Q: The target is the helix-turn-helix domain of an XRE-family DNA-binding transcriptional regulator from Gammaproteobacteria, and the binder is a nanobody.

Target: MTAEQFKKARLVLGYDQKQMGAALGWAGDRQVSKLETGKGNITVQTALAVECLLRRVGDDVGWLSDEVDL

Starting binder: QVQLVESGGALVQPGGSLRLSCAASGFTLDPSAIRWYRQAPGKEREWVAGMLTELNPESYEDSVKGRFTISRDDARNTVYLQMNSLKPEDTAVYYCNVGHYYSYWGQGTQVTVSS

Structure prediction before any mutation:
């Protein structure tokens, strides 16, 4: 999962960075900001959690599986 | 009973314009997130546009930026998608999607862009 894909996921969900952080079990928006600007590593656990959130709103997540090896 | 009903899909020529509507019943759009998706034949549904409810920020898929505009009228409980400069590649069934944690889908409206 790329920083661009992570940001797109947040936009699709309709979250601000604080809401995205809360949805991922984080205290605030700092980690979300780091991941979206490429200043952190998107772990496999984080990528799976984001995919779960997208699937719950009915996104088919085809745009994640078409992305070449993170 | 919760329902979303899309309308306004038509056959148009390249360069034409359409306005899609999505009427919600059985619930209030505010404070829900609103989204438009589209599905071309033989393809997966793709996100096109979304709108956050509180700050009214819009977001768009790159291929539609500057051509499509998402909006809402909370008094009419309705979501809109204004589509300008339509291309054959925009041919799809367009779906409204509303919700934060769980969402509701409309039935879709067919848009065909062909000469």
């Amino acid at each position: 999962m790329t920083a661009e894909q992570f940001k797109k996921a947040r936009l699709v969900l309709g979250y601000d960075q604080k809401q995205m952080g809360a949805a991922l079990g984080w205290a605030g928006d700092r980690q979300v900001s780091k991941l979206e600007t490429g200043k952190g590593n998107i772990t496999v656990q984080t990528a799976l959690a984001v995919e779960c959130l997208l699937r719950r709103v009915g996104d088919d997540v085809g745009w994640l599986s078409d992305e070449v090896d993170l | 009973q919760v329902q979303l009903v899309e309308s306004g899909g038509a056959l148009v020529q390249p360069g034409g314009s359409l306005r899609l509507s999505c009427a919600a019943s059985g619930f209030t759009l505010d404070p829900s997130a609103i989204r438009w998706y589209r599905q071309a034949p033989g393809k997966e549904r793709e996100w096109v546009a979304g709108m956050l409810t509180e700050l009214n920020p819009e977001s768009y898929e790159d291929s539609v930026k500057g051509r499509f505009t998402i909006s809402r009228d909370d008094a009419r409980n309705t979501v809109y998608l204004q589509m300008n400069s339509l291309k054959p590649e925009d041919t799809a069934v367009y779906y409204c999607n509303v919700g934060h944690y769980y969402s509701y889908w409309g039935q879709g409206t067919q848009v065909t862009v062909s000469s």

How does this design sit?

A: Nothing here has been made or measured; all structures and outcomes are predictions. Numbering each chain sequentially, the binder's CDR1 residue Arg35 hydrogen-bonds to the backbone of target Val12 and Leu13, at a helix end. CDR2 rests on target Leu11 and Gly14, and CDR3 meets target Arg56 and Val57. Framework residues Tyr37, Arg45 and Trp105 engage the target's loop from Gly58 to Asp60, while Trp47 lies against target Lys8 and Val12.

Q: Is R35I+Y101Q+Y102H expected to keep, gain or lose binding?

A: It likely loses a great deal, and no reliable pose emerges. Isoleucine cannot make Arg35's backbone hydrogen bonds, and in CDR3, Tyr101 had both bonded to and leaned on target Arg56. This step cannot separate the three edits.

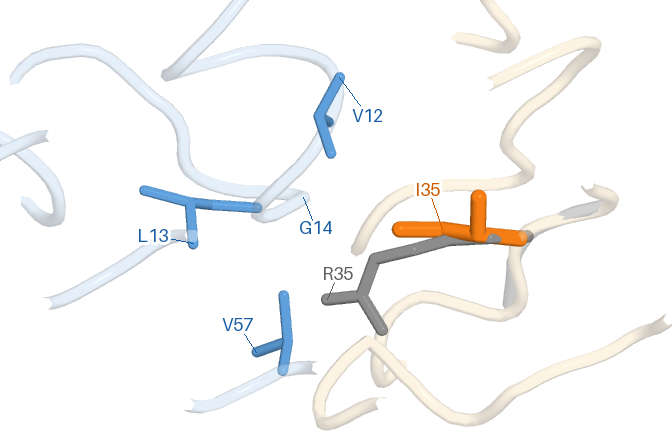
R35I overlaid on the earlier pose near target Val12, Leu13 and Val57, with the old side chain gray, the new one orange and target residues blue. Only one of the repeated predictions is pictured each time, with dashes for its possible hydrogen bonds; the text counts only contacts that most of the models share.

Q: Would you expect L52N+L55N+P57F to destabilise the complex?

A: No, it is likely stabilised, and this becomes the current lead. In CDR2, Leu52 only rested on target Gly14, whereas Asn52 hydrogen-bonds to that backbone and to target Gln19. Two previously idle positions join in: Asn55 bonds to target Asp16, and Phe57 covers target Leu11 and Tyr15. Amides plausibly suit the polar loop, and a ring its greasy edge, though the credit is shared.

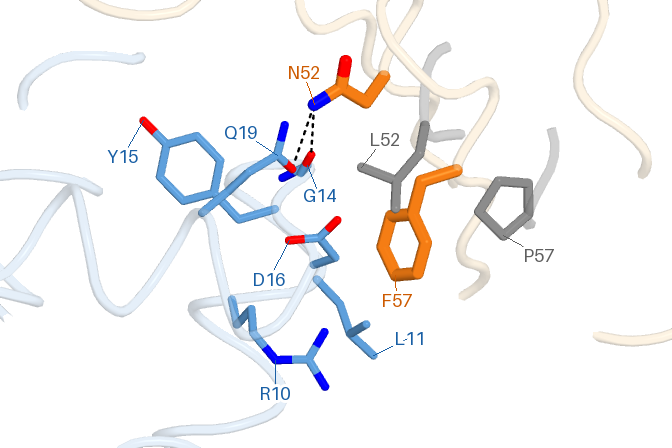
L52N and P57F beside target Leu11, Gly14, Tyr15 and Gln19.

Q: Before I put P31N on the order sheet, does it hurt binding?

A: No, it is predicted to be essentially neutral, so the lead stands. Neither residue at this CDR1 position keeps a contact with the target.

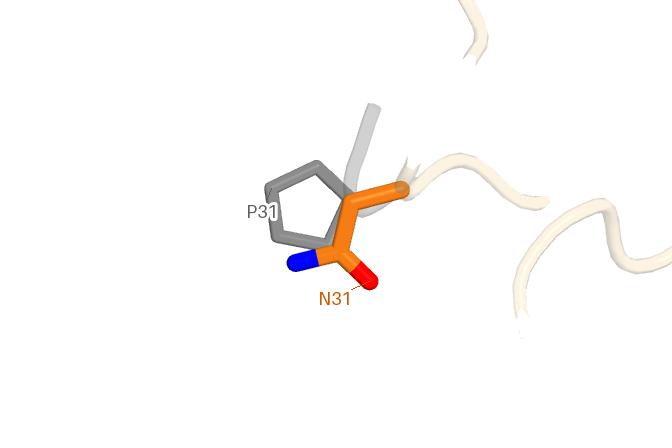
P31N, with no target residue close enough to draw.

Q: Could Y102G boost affinity?

A: No, binding likely stays level, and the edit is not kept. Tyr102 in CDR3 only grazes target Arg56, as does glycine, so the ring seems dispensable.

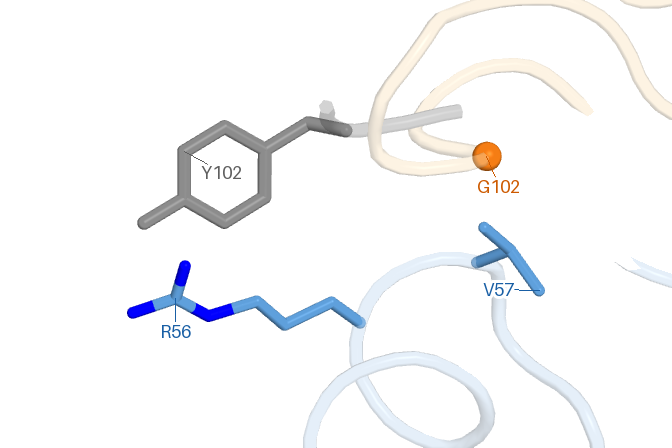
Y102G near target Arg56 and Val57, with the old binder overlaid on the new pose.

Q: Say we engineered in S59I+Y101S. Gain, loss or no real change?

A: A predicted loss, so both are dropped. In the lead, CDR2's Ser59 hydrogen-bonds to the backbone of target Leu11; isoleucine still touches that residue but has no hydroxyl to offer. Ser101 trades the tyrosine's packing on target Arg56 for a bond from its own backbone. Either edit could be responsible.

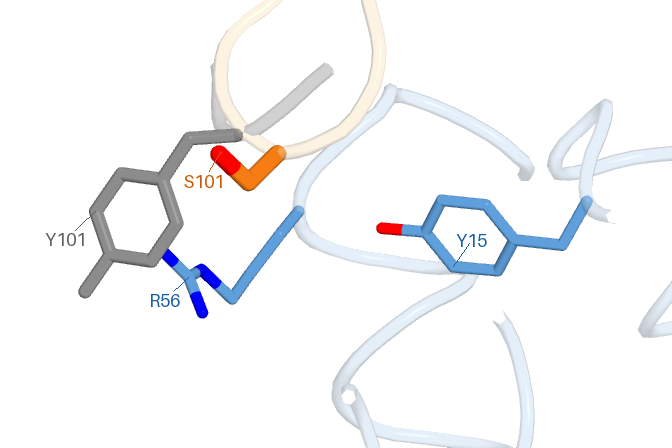
Y101S near target Tyr15 and Arg56.

Q: Which way does affinity move with A33V+I34M?

A: Upward, by prediction, making this the current lead. In CDR1, Ala33 only brushed target Leu13, while the larger valine settles against target Gly14. Position 34 makes no lasting contact before or after. Valine may fill a small gap, but an indirect effect of methionine is also possible.

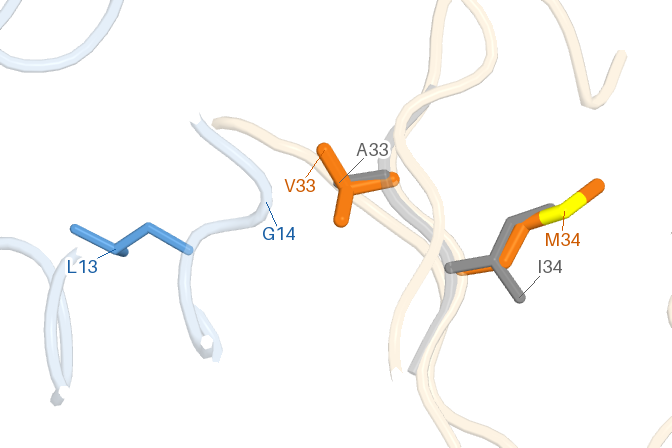
A33V and I34M near target Leu13 and Gly14.

Q: Should N55H+N97D+Y102I keep, gain or lose binding?

A: It likely loses heavily, and the pose shifts. His55 lies against target Tyr15 and Gln19 without Asn55's hydrogen bonds to target Asp16 and Gln19. In CDR3, Asp97 gives up the bond to the backbone of target Val57, plausibly because a carboxylate cannot donate one, and Ile102 leaves target Arg56. Binder Arg35 also swaps its usual backbone partners for target Val57.

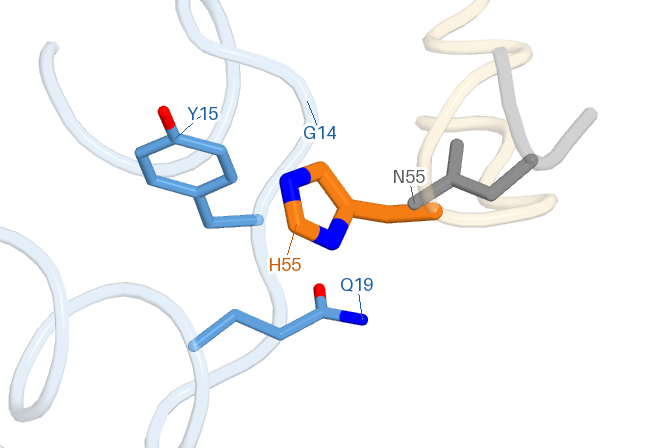
N55H near target Tyr15 and Gln19, with the old binder overlaid on the new pose.

Q: Would E54L+F57L+Y101L destabilise the complex?

A: No, stability likely stays the same, and the lead is unchanged. CDR2's Leu54 loses the glutamate's hydrogen bond to target Gln19. Leu57 touches only target Gly14, where phenylalanine also reached Leu11 and Tyr15. Binder position 101 is marginal either way. A new bond from Asn55 to the backbone of target Gly14 may compensate.

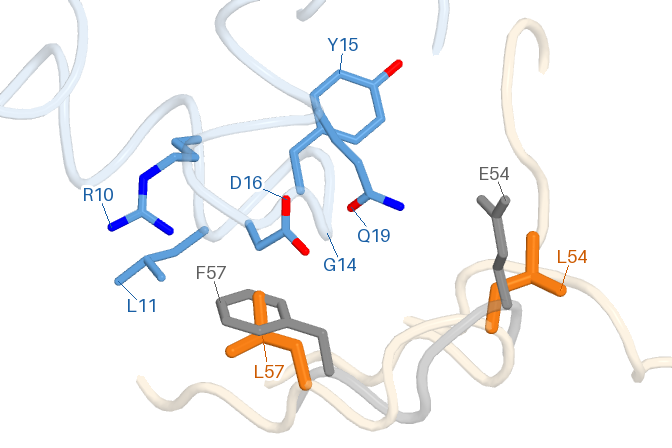
F57L and E54L near target Leu11, Gly14, Tyr15 and Gln19.

Q: Does L29I hurt binding?

A: No, it is predicted to help greatly, and it becomes the current lead. The contacts do not explain this. Neither side chain at this CDR1 position holds on to the target, and binder Val33, Glu54 and Tyr102 actually lose contacts. An effect on the loop's shape is only a guess.

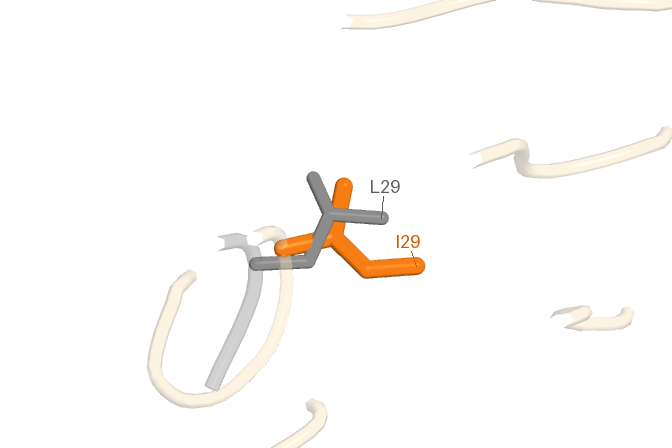
L29I, with no target residue within drawing range.

Q: Could N52G+F57Y+S103M strengthen binding?

A: No, it likely weakens it sharply. Gly52 cannot make the asparagine's hydrogen bond to the backbone of target Gly14. Tyr57 gains a bond to the backbone of target Tyr15 but lets go of target Leu11. In CDR3, Met103 loses the serine's fit against target Val57. No single edit can be blamed.

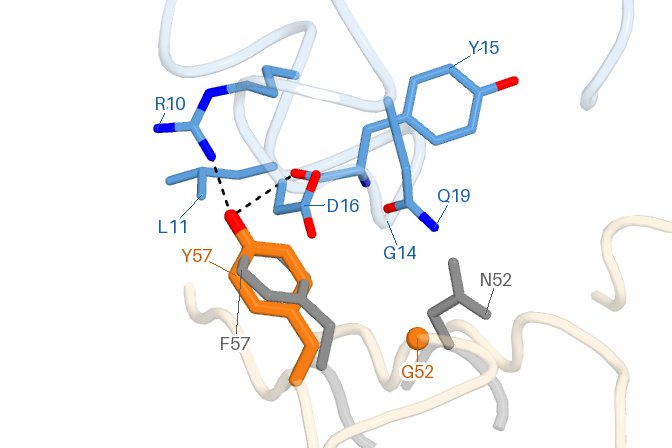
F57Y and N52G beside target Leu11, Gly14, Tyr15 and Asp16.

Q: Suppose we introduced E54H+F57K+G99H. Gain, loss or no real change?

A: A large predicted loss, with no dependable pose. Phe57 had spread across target Leu11, Gly14, Tyr15 and Asp16, a surface that charged lysine may suit poorly. Binder Glu54 and Gly99 only skimmed target Gln19 and Val57 respectively, though histidines there might crowd the interface.

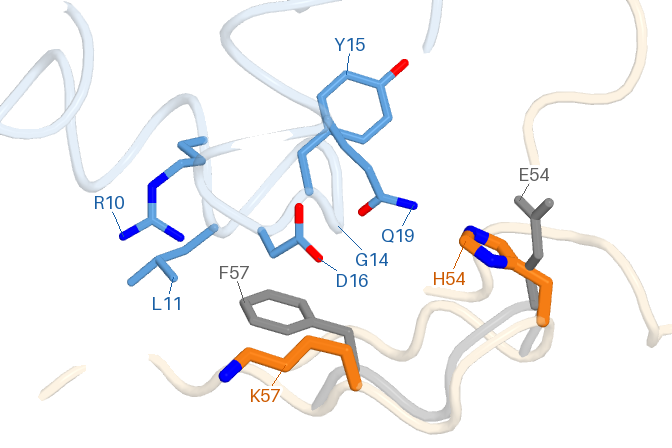
F57K and E54H overlaid on the earlier pose near target Leu11, Tyr15 and Gln19.

Q: Where does affinity go with R35K+S59T+S103R?

A: Steeply downward, in the prediction. Lys35 bonds to the backbone of target Val57 instead of Val12 and Leu13, so positive charge alone does not seem to reproduce arginine's grip. Thr59 keeps the hydroxyl bond to target Leu11, making it the least suspect edit. Arg103 leaves target Val57, and binder Asn97 loses its bond there too.

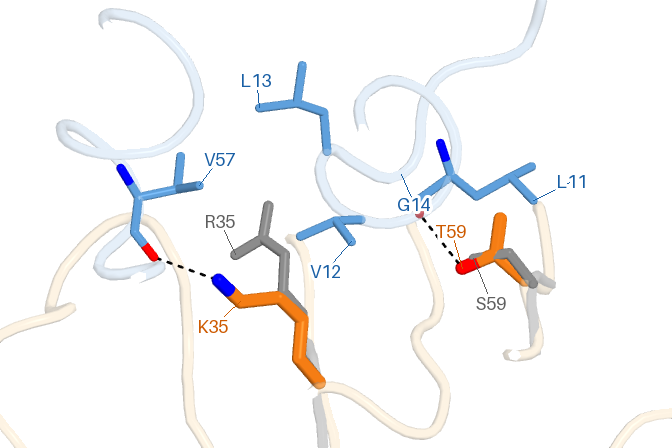
R35K and S59T near target Leu11, Val12, Leu13 and Val57.

Q: Is N55G likely to keep, gain or lose binding?

A: It is likely to lose a lot. The hydrogen bond from Asn55 to target Gln19 disappears, and binder Asn52 and Phe57 both come away from target Gly14. Since this edit stands alone, it suggests that the asparagine both binds the target and steadies CDR2.

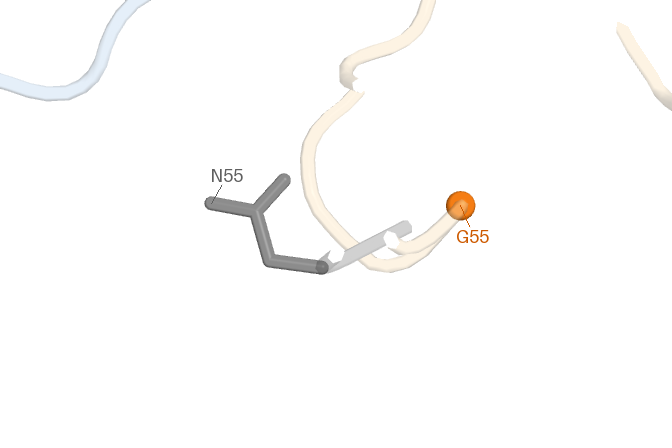
N55G with the old binder overlaid on the new pose and no target residue close enough to draw.

Q: Would you expect N52T+E54P+S59A to destabilise the complex?

A: Yes, likely severely, and no trustworthy pose is found. The edits remove Asn52's amide and Ser59's hydroxyl, which bonded to the backbone of target Gly14 and Leu11 respectively. Proline might also distort CDR2, so the cause stays open.

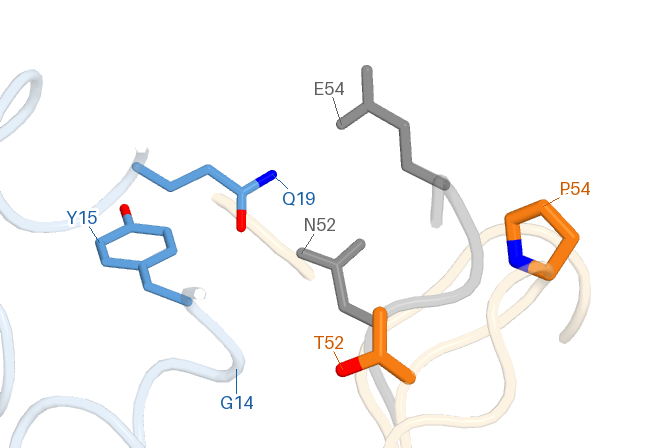
N52T and E54P near target Gly14, Tyr15 and Gln19.

Q: Before I order R35Y+S103T, does it hurt binding?

A: Yes, predicted binding suffers badly, and the model cannot place the binder with confidence. Tyrosine's single hydroxyl seems a poor substitute for Arg35's bonds to target Val12 and Leu13. Threonine adds a methyl where Ser103 met target Val57, which may also contribute.

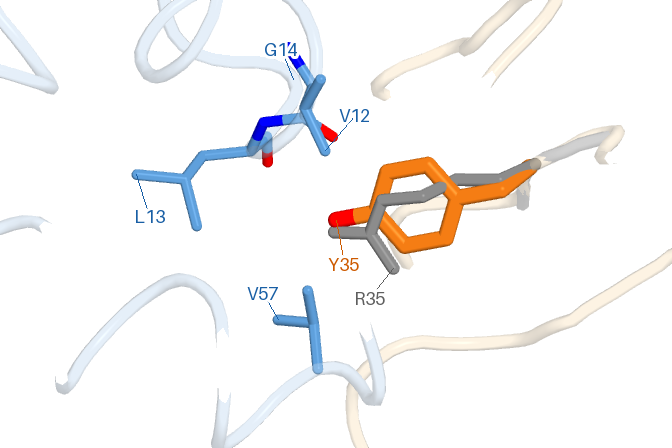
R35Y overlaid on the earlier pose near target Val12, Leu13 and Val57.

Q: Could G99N boost affinity?

A: No, binding likely stays level, so the lead remains. Asn99 in CDR3 presses on target Val57, which glycine hardly reached, while binder Ser103 switches from packing on that valine to bonding with its backbone. The rearrangement appears to be an even trade.

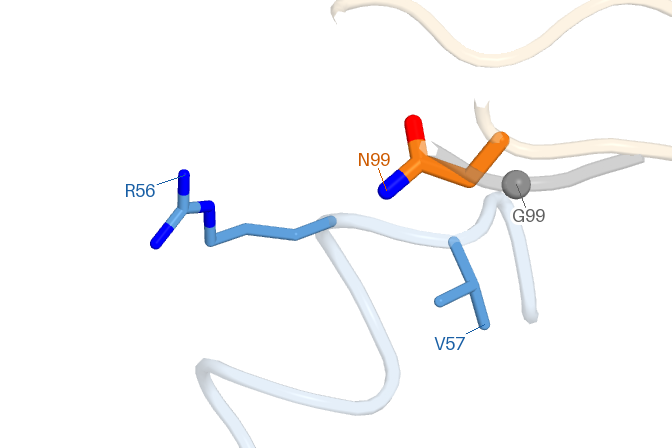
G99N near target Arg56 and Val57.

Q: Say we engineered in R35M. Gain, loss or no real change?

A: A large predicted loss, leaving no credible pose. Methionine is long and flexible like arginine, but cannot donate hydrogen bonds to the backbone of target Val12 and Leu13. This edit isolates the position and suggests that arginine's guanidinium group is central, consistent with the isoleucine, lysine and tyrosine variants.

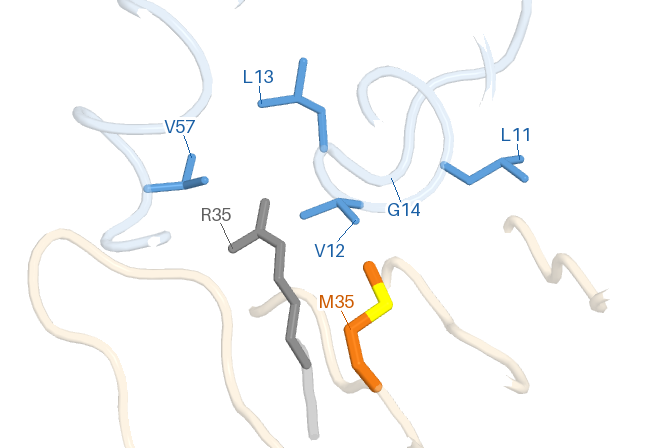
R35M near target Val12, Leu13 and Val57.

Q: Which design comes out best overall?

A: The one carrying L29I+A33V+I34M+L52N+L55N+P57F. It is predicted to bind far better than the start, with a confidently modelled interface.

Final binder: QVQLVESGGALVQPGGSLRLSCAASGFTIDPSVMRWYRQAPGKEREWVAGMNTENNFESYEDSVKGRFTISRDDARNTVYLQMNSLKPEDTAVYYCNVGHYYSYWGQGTQVTVSS

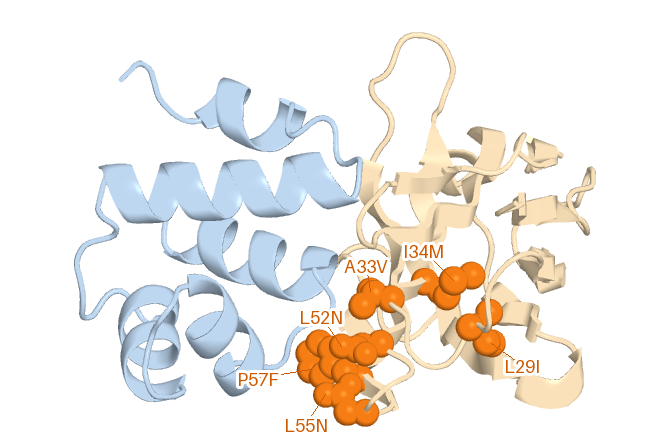
The final complex, with the target pale blue, the binder pale orange and side chains that differ from the start as orange spheres.

Q: What does this target want from a binder?

A: The predictions favor hydrogen-bond donors aimed at its exposed backbone. On the binder, that means Arg35 for target Val12 and Leu13, Asn52 for target Gly14, a small hydroxyl at 59 for target Leu11, and Asn97 for target Val57, along with Asn55 for target Gln19. The evidence is cleanest for Arg35 and Asn55, each of which was changed alone.

Around these, the favored design has a hydrophobic residue at 57, a small serine at 103, and framework aromatics Tyr37, Trp47 and Trp105 against target Asp59, Leu11 and Val12, and Gly58 respectively. Ile29 is strongly favored despite making no lasting contact, as is, more modestly, the pair Val33 and Met34. Binder positions 31, 99 and 102 each tolerate the single edit tried.

The predictions argue against replacing Arg35 or removing Asn55's side chain. Less certainly, since those edits came in groups, they argue against losing the donors at 52, 59 and 97, putting lysine at 57, or enlarging 103.